# Mutations in a minibinder against ribosomal protein uL24

The target is large ribosomal subunit protein uL24.

Target sequence: MGMRIKKDDTVKVISGEYKGKIGKVLKTLPKEGKVIIEGVNFTKRHQRPTNQYREGGIIEREAPIYACKVMVVCPNCDKPTRVGHKKLESGEKVRVCKKCGEIIDKV

Starting binder: SVMALLGEAADKAERLERQGRMDDELLREFNEVMHDYEETDLEPSEEEAEDLMRRINNVIERLERKLAQ

This is the structural model for those sequences.
């Protein structure tokens, strides 16, 4: 089952501490039903030294939140929306905005 | 609405998870309701919505009891 929310979607947080925040989805965690959103839910982490990040230390990074706390912001009508599905004549299933009816997925 | 209740439940579940106090059975029930809601394409029938809201309210109540401990 694909998630309602996909990487690179713009979403608005509708519940909790970050309510009202808008950001881009950086990653989805389908097995947990969670997403990671740019600029939302920062936590502190220990970064181990690596060849690419040799200093290590404590950094802040976005942590997952439950996907049910966000709505997709439609790129066409620019409103938070529920997402429907439509099957194209090609057989391809795409997401559609429930408010304006336009296709949300890149074609 | 189902979506609003799920958001409330998610907030409480995240608080318990941060404390390491989330119950595995309660988490499973929460995930089942989320899954069932998503299977309706977020447009449940009136009957489906009533069932989902009842189940979510039960989850919320149990989450609140744990948070109060």

All structures and outcomes described here are computed predictions, unverified by measurement.

## Asp11Asn, Glu14Lys and Glu38Lys

The Asp11Asn/Glu14Lys/Glu38Lys candidate is predicted to be strongly affinity-reducing relative to the start, with no reliable placement on the target. Binder Asp11 and Glu14, in helix 1, originally form salt bridges with target Lys69, while binder Glu38 only grazes target Met1. Neutralizing one bridging acid and reversing the other plausibly leaves that lysine uncompensated.

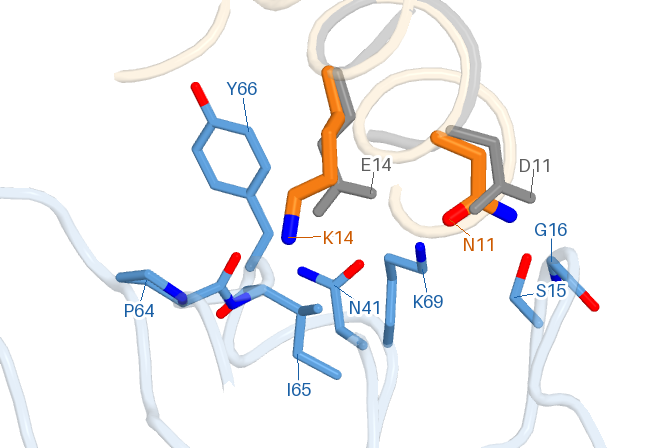
Asp11Asn and Glu14Lys overlaid on the earlier pose, with old side chains gray, new ones orange and target residues, including Ser15, Tyr66 and Lys69, blue. Each close-up shows one of several predicted models, with close polar atoms joined by dashes; the text follows the consensus of the predictions, so the two can differ.

## Asp11Glu, Glu14Met and Glu43Asp

Scoring Asp11Glu/Glu14Met/Glu43Asp suggests much poorer predicted binding, and the complex is uncertain. Methionine cannot replace the salt bridge to target Lys69. The other mutations keep their charge but change their reach, which could strain pairing with target Lys69 and Lys98.

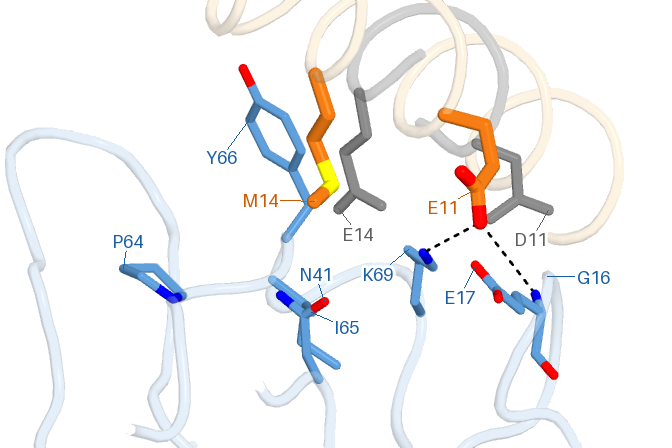
Glu14Met and Asp11Glu beside target Gly16, Tyr66 and Lys69.

## Ala10Arg, Glu17Leu and Leu42Phe

If the binder takes on Ala10Arg, Glu17Leu and Leu42Phe, its engagement will likely be severely impaired. No dependable pose emerges. Arginine may crowd target Tyr66 and repel Lys69, where alanine fits, and leucine cannot reproduce binder Glu17's polar bonds to target Lys34 and Tyr66.

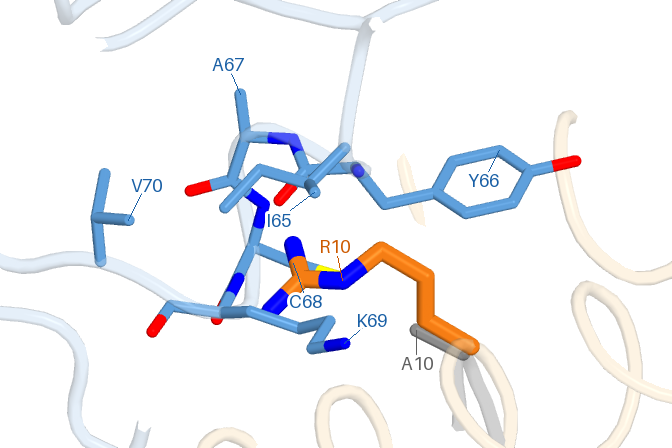
Ala10Arg overlaid on the earlier pose, near target Tyr66 and Lys69.

## Gly7Phe and Leu42Trp

The Gly7Phe/Leu42Trp candidate is modelled as affinity-enhancing and becomes the current lead. In helix 1, glycine offers a backbone hydrogen bond to target Ser15, whereas phenylalanine lies against target Ile14 and Ser15. In the binder's loop, Leu42 contacts target Arg4 and Arg82; tryptophan rests on target Arg82 and Lys98 and hydrogen-bonds to the Val83 backbone. Either ring could help by burying more surface.

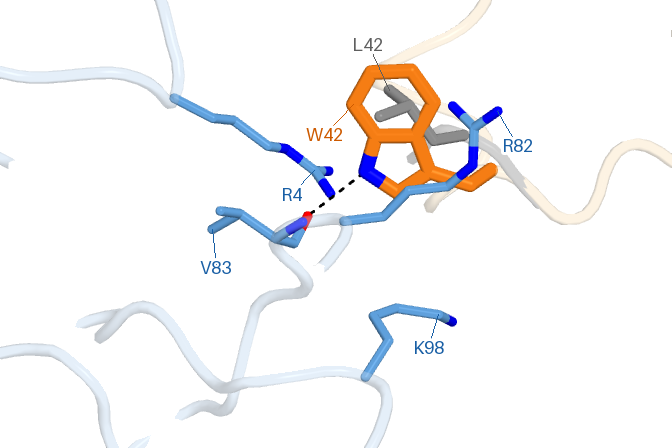
Leu42Trp among target Arg4, Arg82, Val83 and Lys98.

## His35Tyr

Modelling His35Tyr suggests better binding, and the mutation joins the current lead. Histidine at this helix 2 position contacts only target Met1. Tyrosine extends across target Met1, Gly2 and Met3 and hydrogen-bonds to the Pro30 backbone, so a longer, hydroxyl-tipped ring appears to suit this patch.

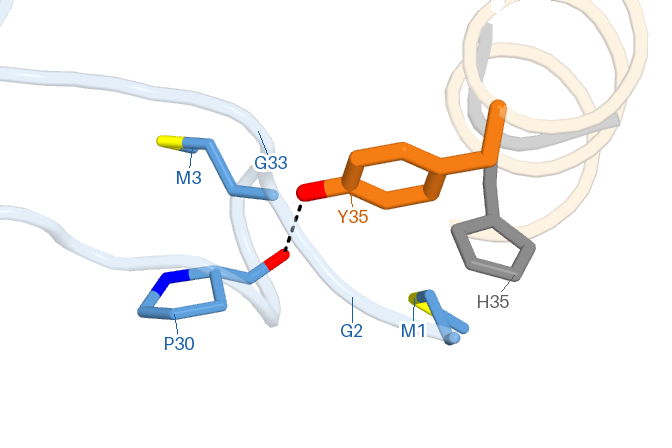
His35Tyr beside target Met1, Gly2, Met3 and Pro30.

## Ala10Lys, Glu17Leu and Tyr35Ile

With Ala10Lys, Glu17Leu and Tyr35Ile, engagement is expected to be greatly impaired, and the binder cannot be placed reliably. Possible causes include a long side chain crowding target Tyr66 and the loss of the polar bonds made by binder Glu17 and Tyr35.

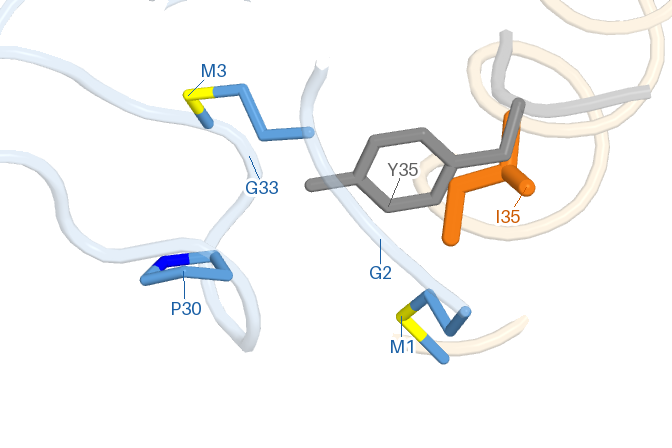
Tyr35Ile overlaid on the earlier pose, near target Met3 and Pro30.

## Glu14Arg and Tyr35Gln

The Glu14Arg/Tyr35Gln candidate is predicted to reduce affinity sharply. Arginine gives up target Tyr66 and Lys69 for a salt bridge with the target's Glu17. Glutamine only brushes target Met1 and Pro30, losing tyrosine's packing and hydrogen bond. The new pairing apparently cannot offset these losses.

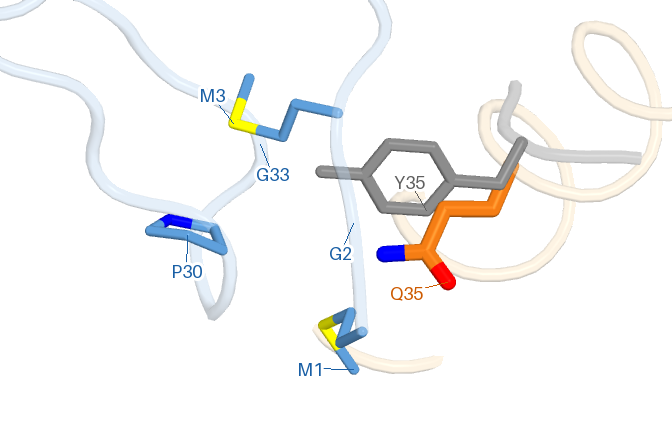
Tyr35Gln beside target Met1, Met3 and Pro30.

## Leu6Phe

Scoring Leu6Phe suggests far poorer predicted binding. Both side chains merely graze target Cys68 from helix 1. Elsewhere, binder Met3 leaves target Arg82 and binder Trp42 gains target Arg4. These small shifts do not explain so large a decline.

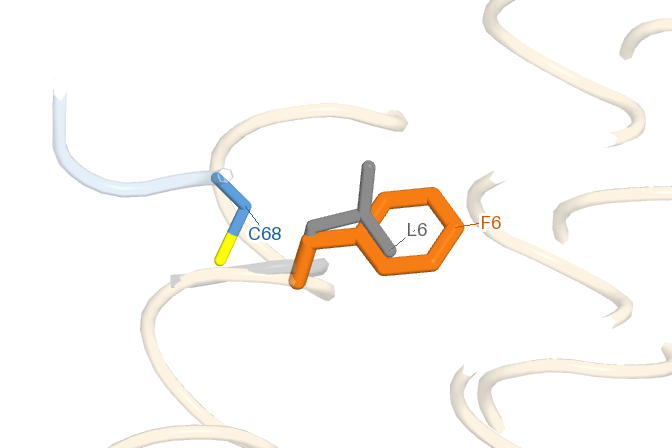
Leu6Phe near target Cys68.

## Trp42Gly

If the binder takes on Trp42Gly, its predicted engagement is roughly preserved; the current lead keeps tryptophan. Glycine loses the hydrogen bond to target Val83 and most contact with Arg82. Compensation may come from binder Glu38, which now pairs with target Arg4, and binder Asp41, which meets target Gly84.

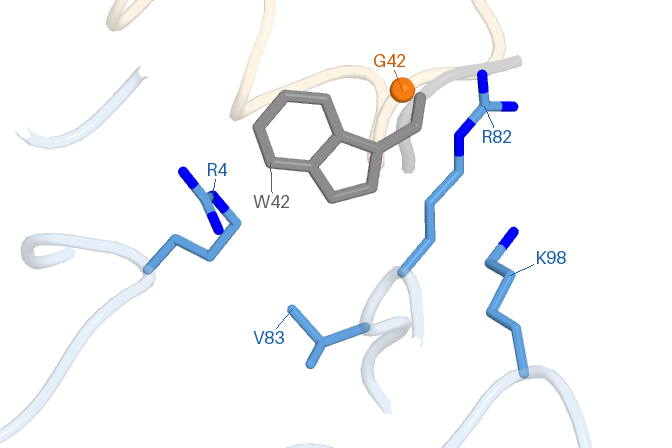
Trp42Gly among target Arg4, Arg82, Val83 and Lys98.

## Leu27Ile

Leu27Ile is computed to be an affinity-reducing change. Leucine in helix 2 sits against target Tyr66, while isoleucine contacts target Glu32 instead. Branching nearer the backbone may spoil the fit against the aromatic ring.

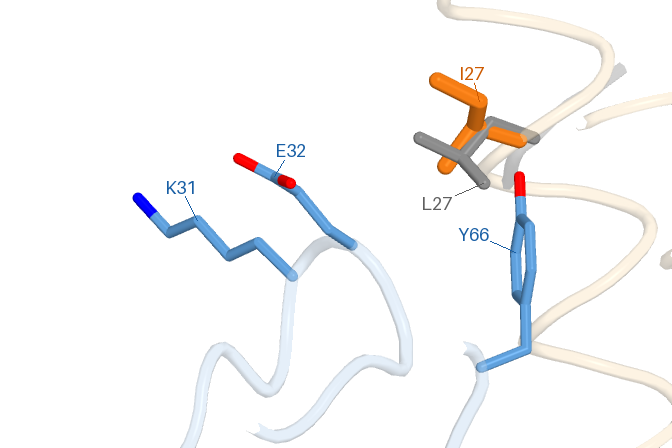
Leu27Ile beside target Lys31, Glu32 and Tyr66.

## Phe7Tyr, Ala10Gly and Tyr35Lys

Modelling Phe7Tyr/Ala10Gly/Tyr35Lys suggests much poorer binding, without a trustworthy complex. The mutations add a hydroxyl near target Ile14, remove a methyl from beside target Tyr66 and replace a packed ring with a charge. Any could contribute, and glycine may also loosen helix 1.

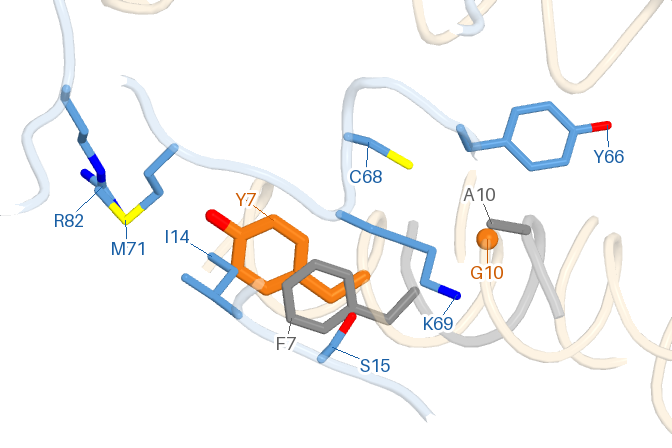
Phe7Tyr and Ala10Gly near target Ile14, Ser15 and Tyr66.

## Asn31Phe and Glu39Gln

With Asn31Phe and Glu39Gln, engagement will likely be badly impaired, and the modelled placement is uncertain. Binder Asn31 hydrogen-bonds to the backbone of target Lys31 and Glu32, which a phenyl ring cannot do. Glutamine also removes a potentially useful negative charge near target Arg4.

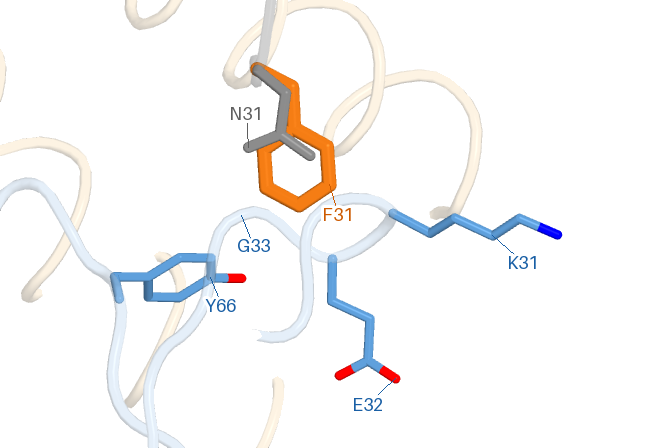
Asn31Phe beside target Lys31, Glu32 and Gly33.

## Phe7Leu

Phe7Leu is predicted to be roughly affinity-neutral, and the current lead keeps phenylalanine. The ring lies against target Ile14, Ser15 and Cys68. Leucine retains the latter two and trades Ile14 for target Lys69, which suggests that a sizeable nonpolar side chain can serve here without being aromatic.

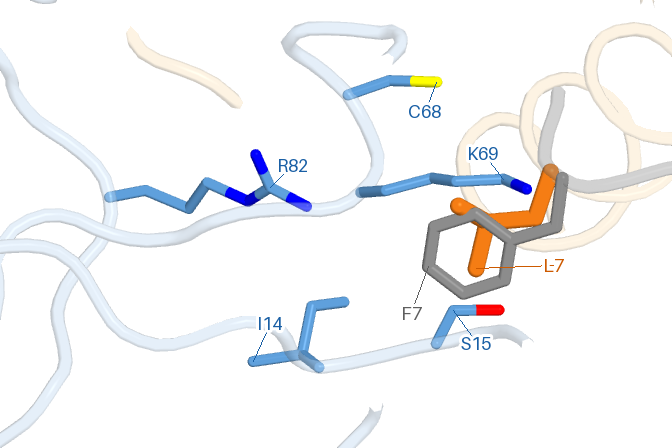
Phe7Leu among target Ile14, Ser15, Cys68 and Lys69.

## Glu14Trp

Modelling Glu14Trp suggests far poorer binding and yields no credible pose. Glutamate both lies against target Tyr66 and pairs with target Lys69. This single mutation shows that the position is sensitive, although lost charge and added bulk are both possible causes.

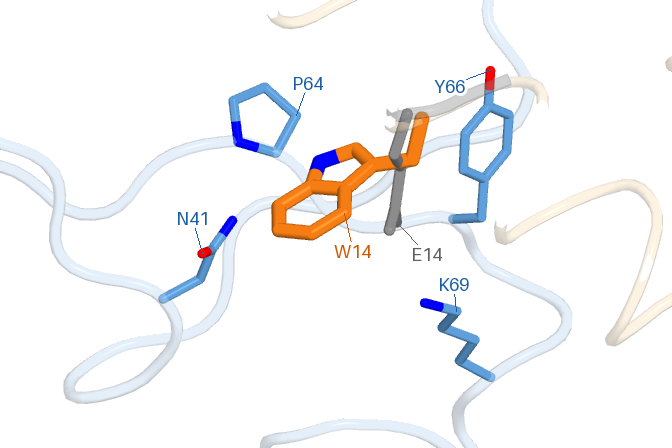
Glu14Trp overlaid on the earlier pose, near target Tyr66 and Lys69.

## Ala10Gln and Glu39Lys

If the binder takes on Ala10Gln and Glu39Lys, its engagement is expected to be severely impaired, and its position on the target is unresolved. Glutamine may not fit where alanine meets target Tyr66, and lysine in helix 2 could repel target Arg4. The two effects cannot be separated here.

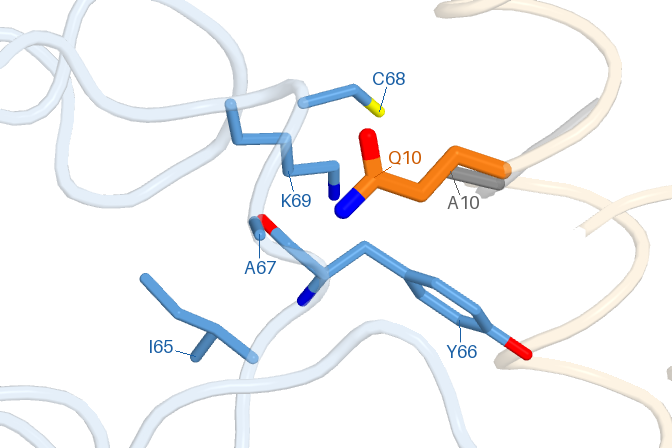
Ala10Gln overlaid on the earlier pose, near target Tyr66, Cys68 and Lys69.

## Leu6Asn and Glu43Gln

The Leu6Asn/Glu43Gln candidate is computed to be strongly affinity-reducing, with an unreliable complex. Binder Glu43, in the loop, forms a salt bridge with target Lys98 that neutral glutamine cannot keep. Binder Leu6 hardly reaches target Cys68, so any harm from asparagine may come from destabilizing helix 1.

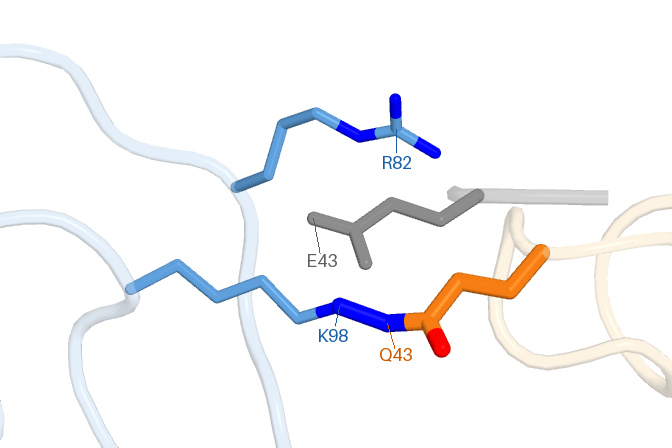
Glu43Gln beside target Arg82 and Lys98.

## Leu6Phe, Met34Phe and Glu39Asp

Scoring Leu6Phe/Met34Phe/Glu39Asp suggests better predicted binding, and this candidate becomes the current lead. Three marginal contacts become firmer: both phenylalanines rest against target Cys68, and aspartate forms a salt bridge with target Arg4. Because Leu6Phe alone fares much worse, the gain appears to need at least one of the other mutations, but neither can be credited individually.

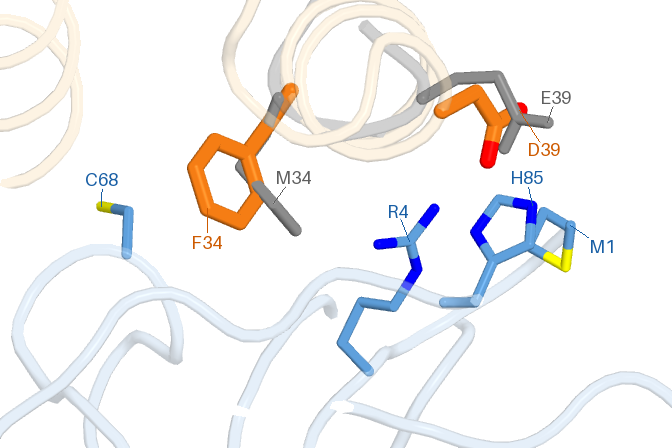
Glu39Asp and Met34Phe near target Arg4 and Cys68.

## Tyr35Trp

With Tyr35Trp, engagement is predicted to be impaired, so the current lead keeps tyrosine. Tryptophan still covers target Gly2 and Met3 but lacks the hydrogen bond to the Pro30 backbone, and binder Asn31 loses its bond to target Lys31. Tyrosine's hydroxyl therefore seems to add something that ring packing alone does not.

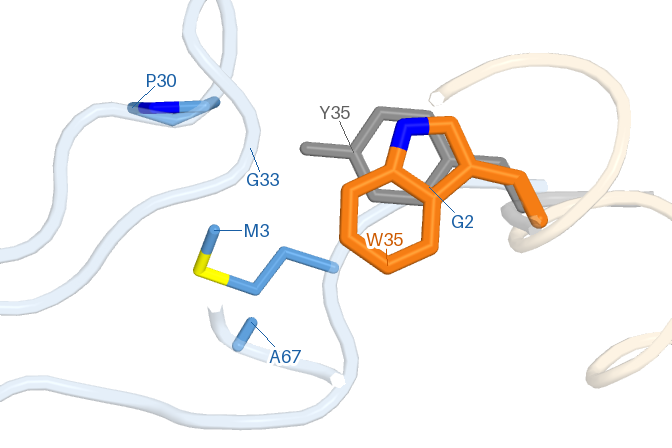
Tyr35Trp beside target Gly2, Met3 and Pro30.

## The final design

The best design carries Leu6Phe, Gly7Phe, Met34Phe, His35Tyr, Glu39Asp and Leu42Trp. It is predicted to bind far better than the start, and its interface is modelled with confidence.

Final binder: SVMALFFEAADKAERLERQGRMDDELLREFNEVFYDYEDTDWEPSEEEAEDLMRRINNVIERLERKLAQ

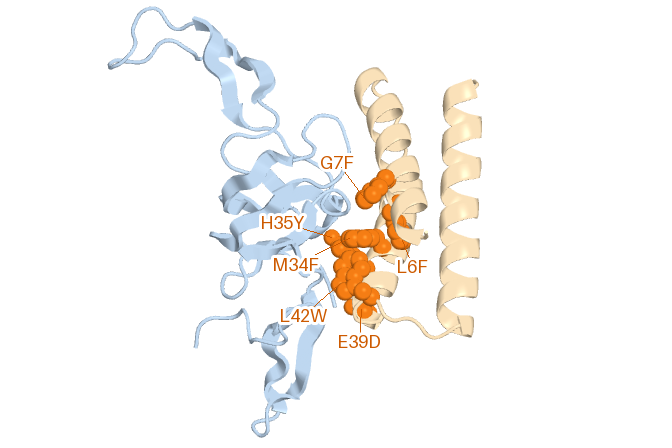
The final complex, with the target pale blue, the binder pale orange and the side chains that differ from the start as orange spheres.

## What the predictions favor

The predictions favor a binder that surrounds target Tyr66 and supplies acids to the nearby lysines. Binder Ala10, Leu27 and Phe30 sit against that ring, binder Asp11 and Glu14 pair with target Lys69, and binder Glu17 bonds to target Lys34 and Tyr66. Further acids at binder positions 39 and 41 meet target Arg4, and one at 43 meets target Lys98.

Helix 2 is best served by asparagine at 31 and tyrosine at 35, both of which hydrogen-bond to the target's backbone. Phenylalanines at 6 and 34 cover target Cys68 and are favored in combination with binder Asp39. Position 7 accepts phenylalanine or leucine, and position 42 does about as well with glycine as with tryptophan.

The single mutations to avoid are tryptophan at 14 or 35, isoleucine at 27, and phenylalanine at 6 on its own. Replacing the small alanine at 10, or neutralizing or reversing the acids that face the target's lysines and arginine, also looks unfavorable, although that evidence comes mostly from candidates with several mutations.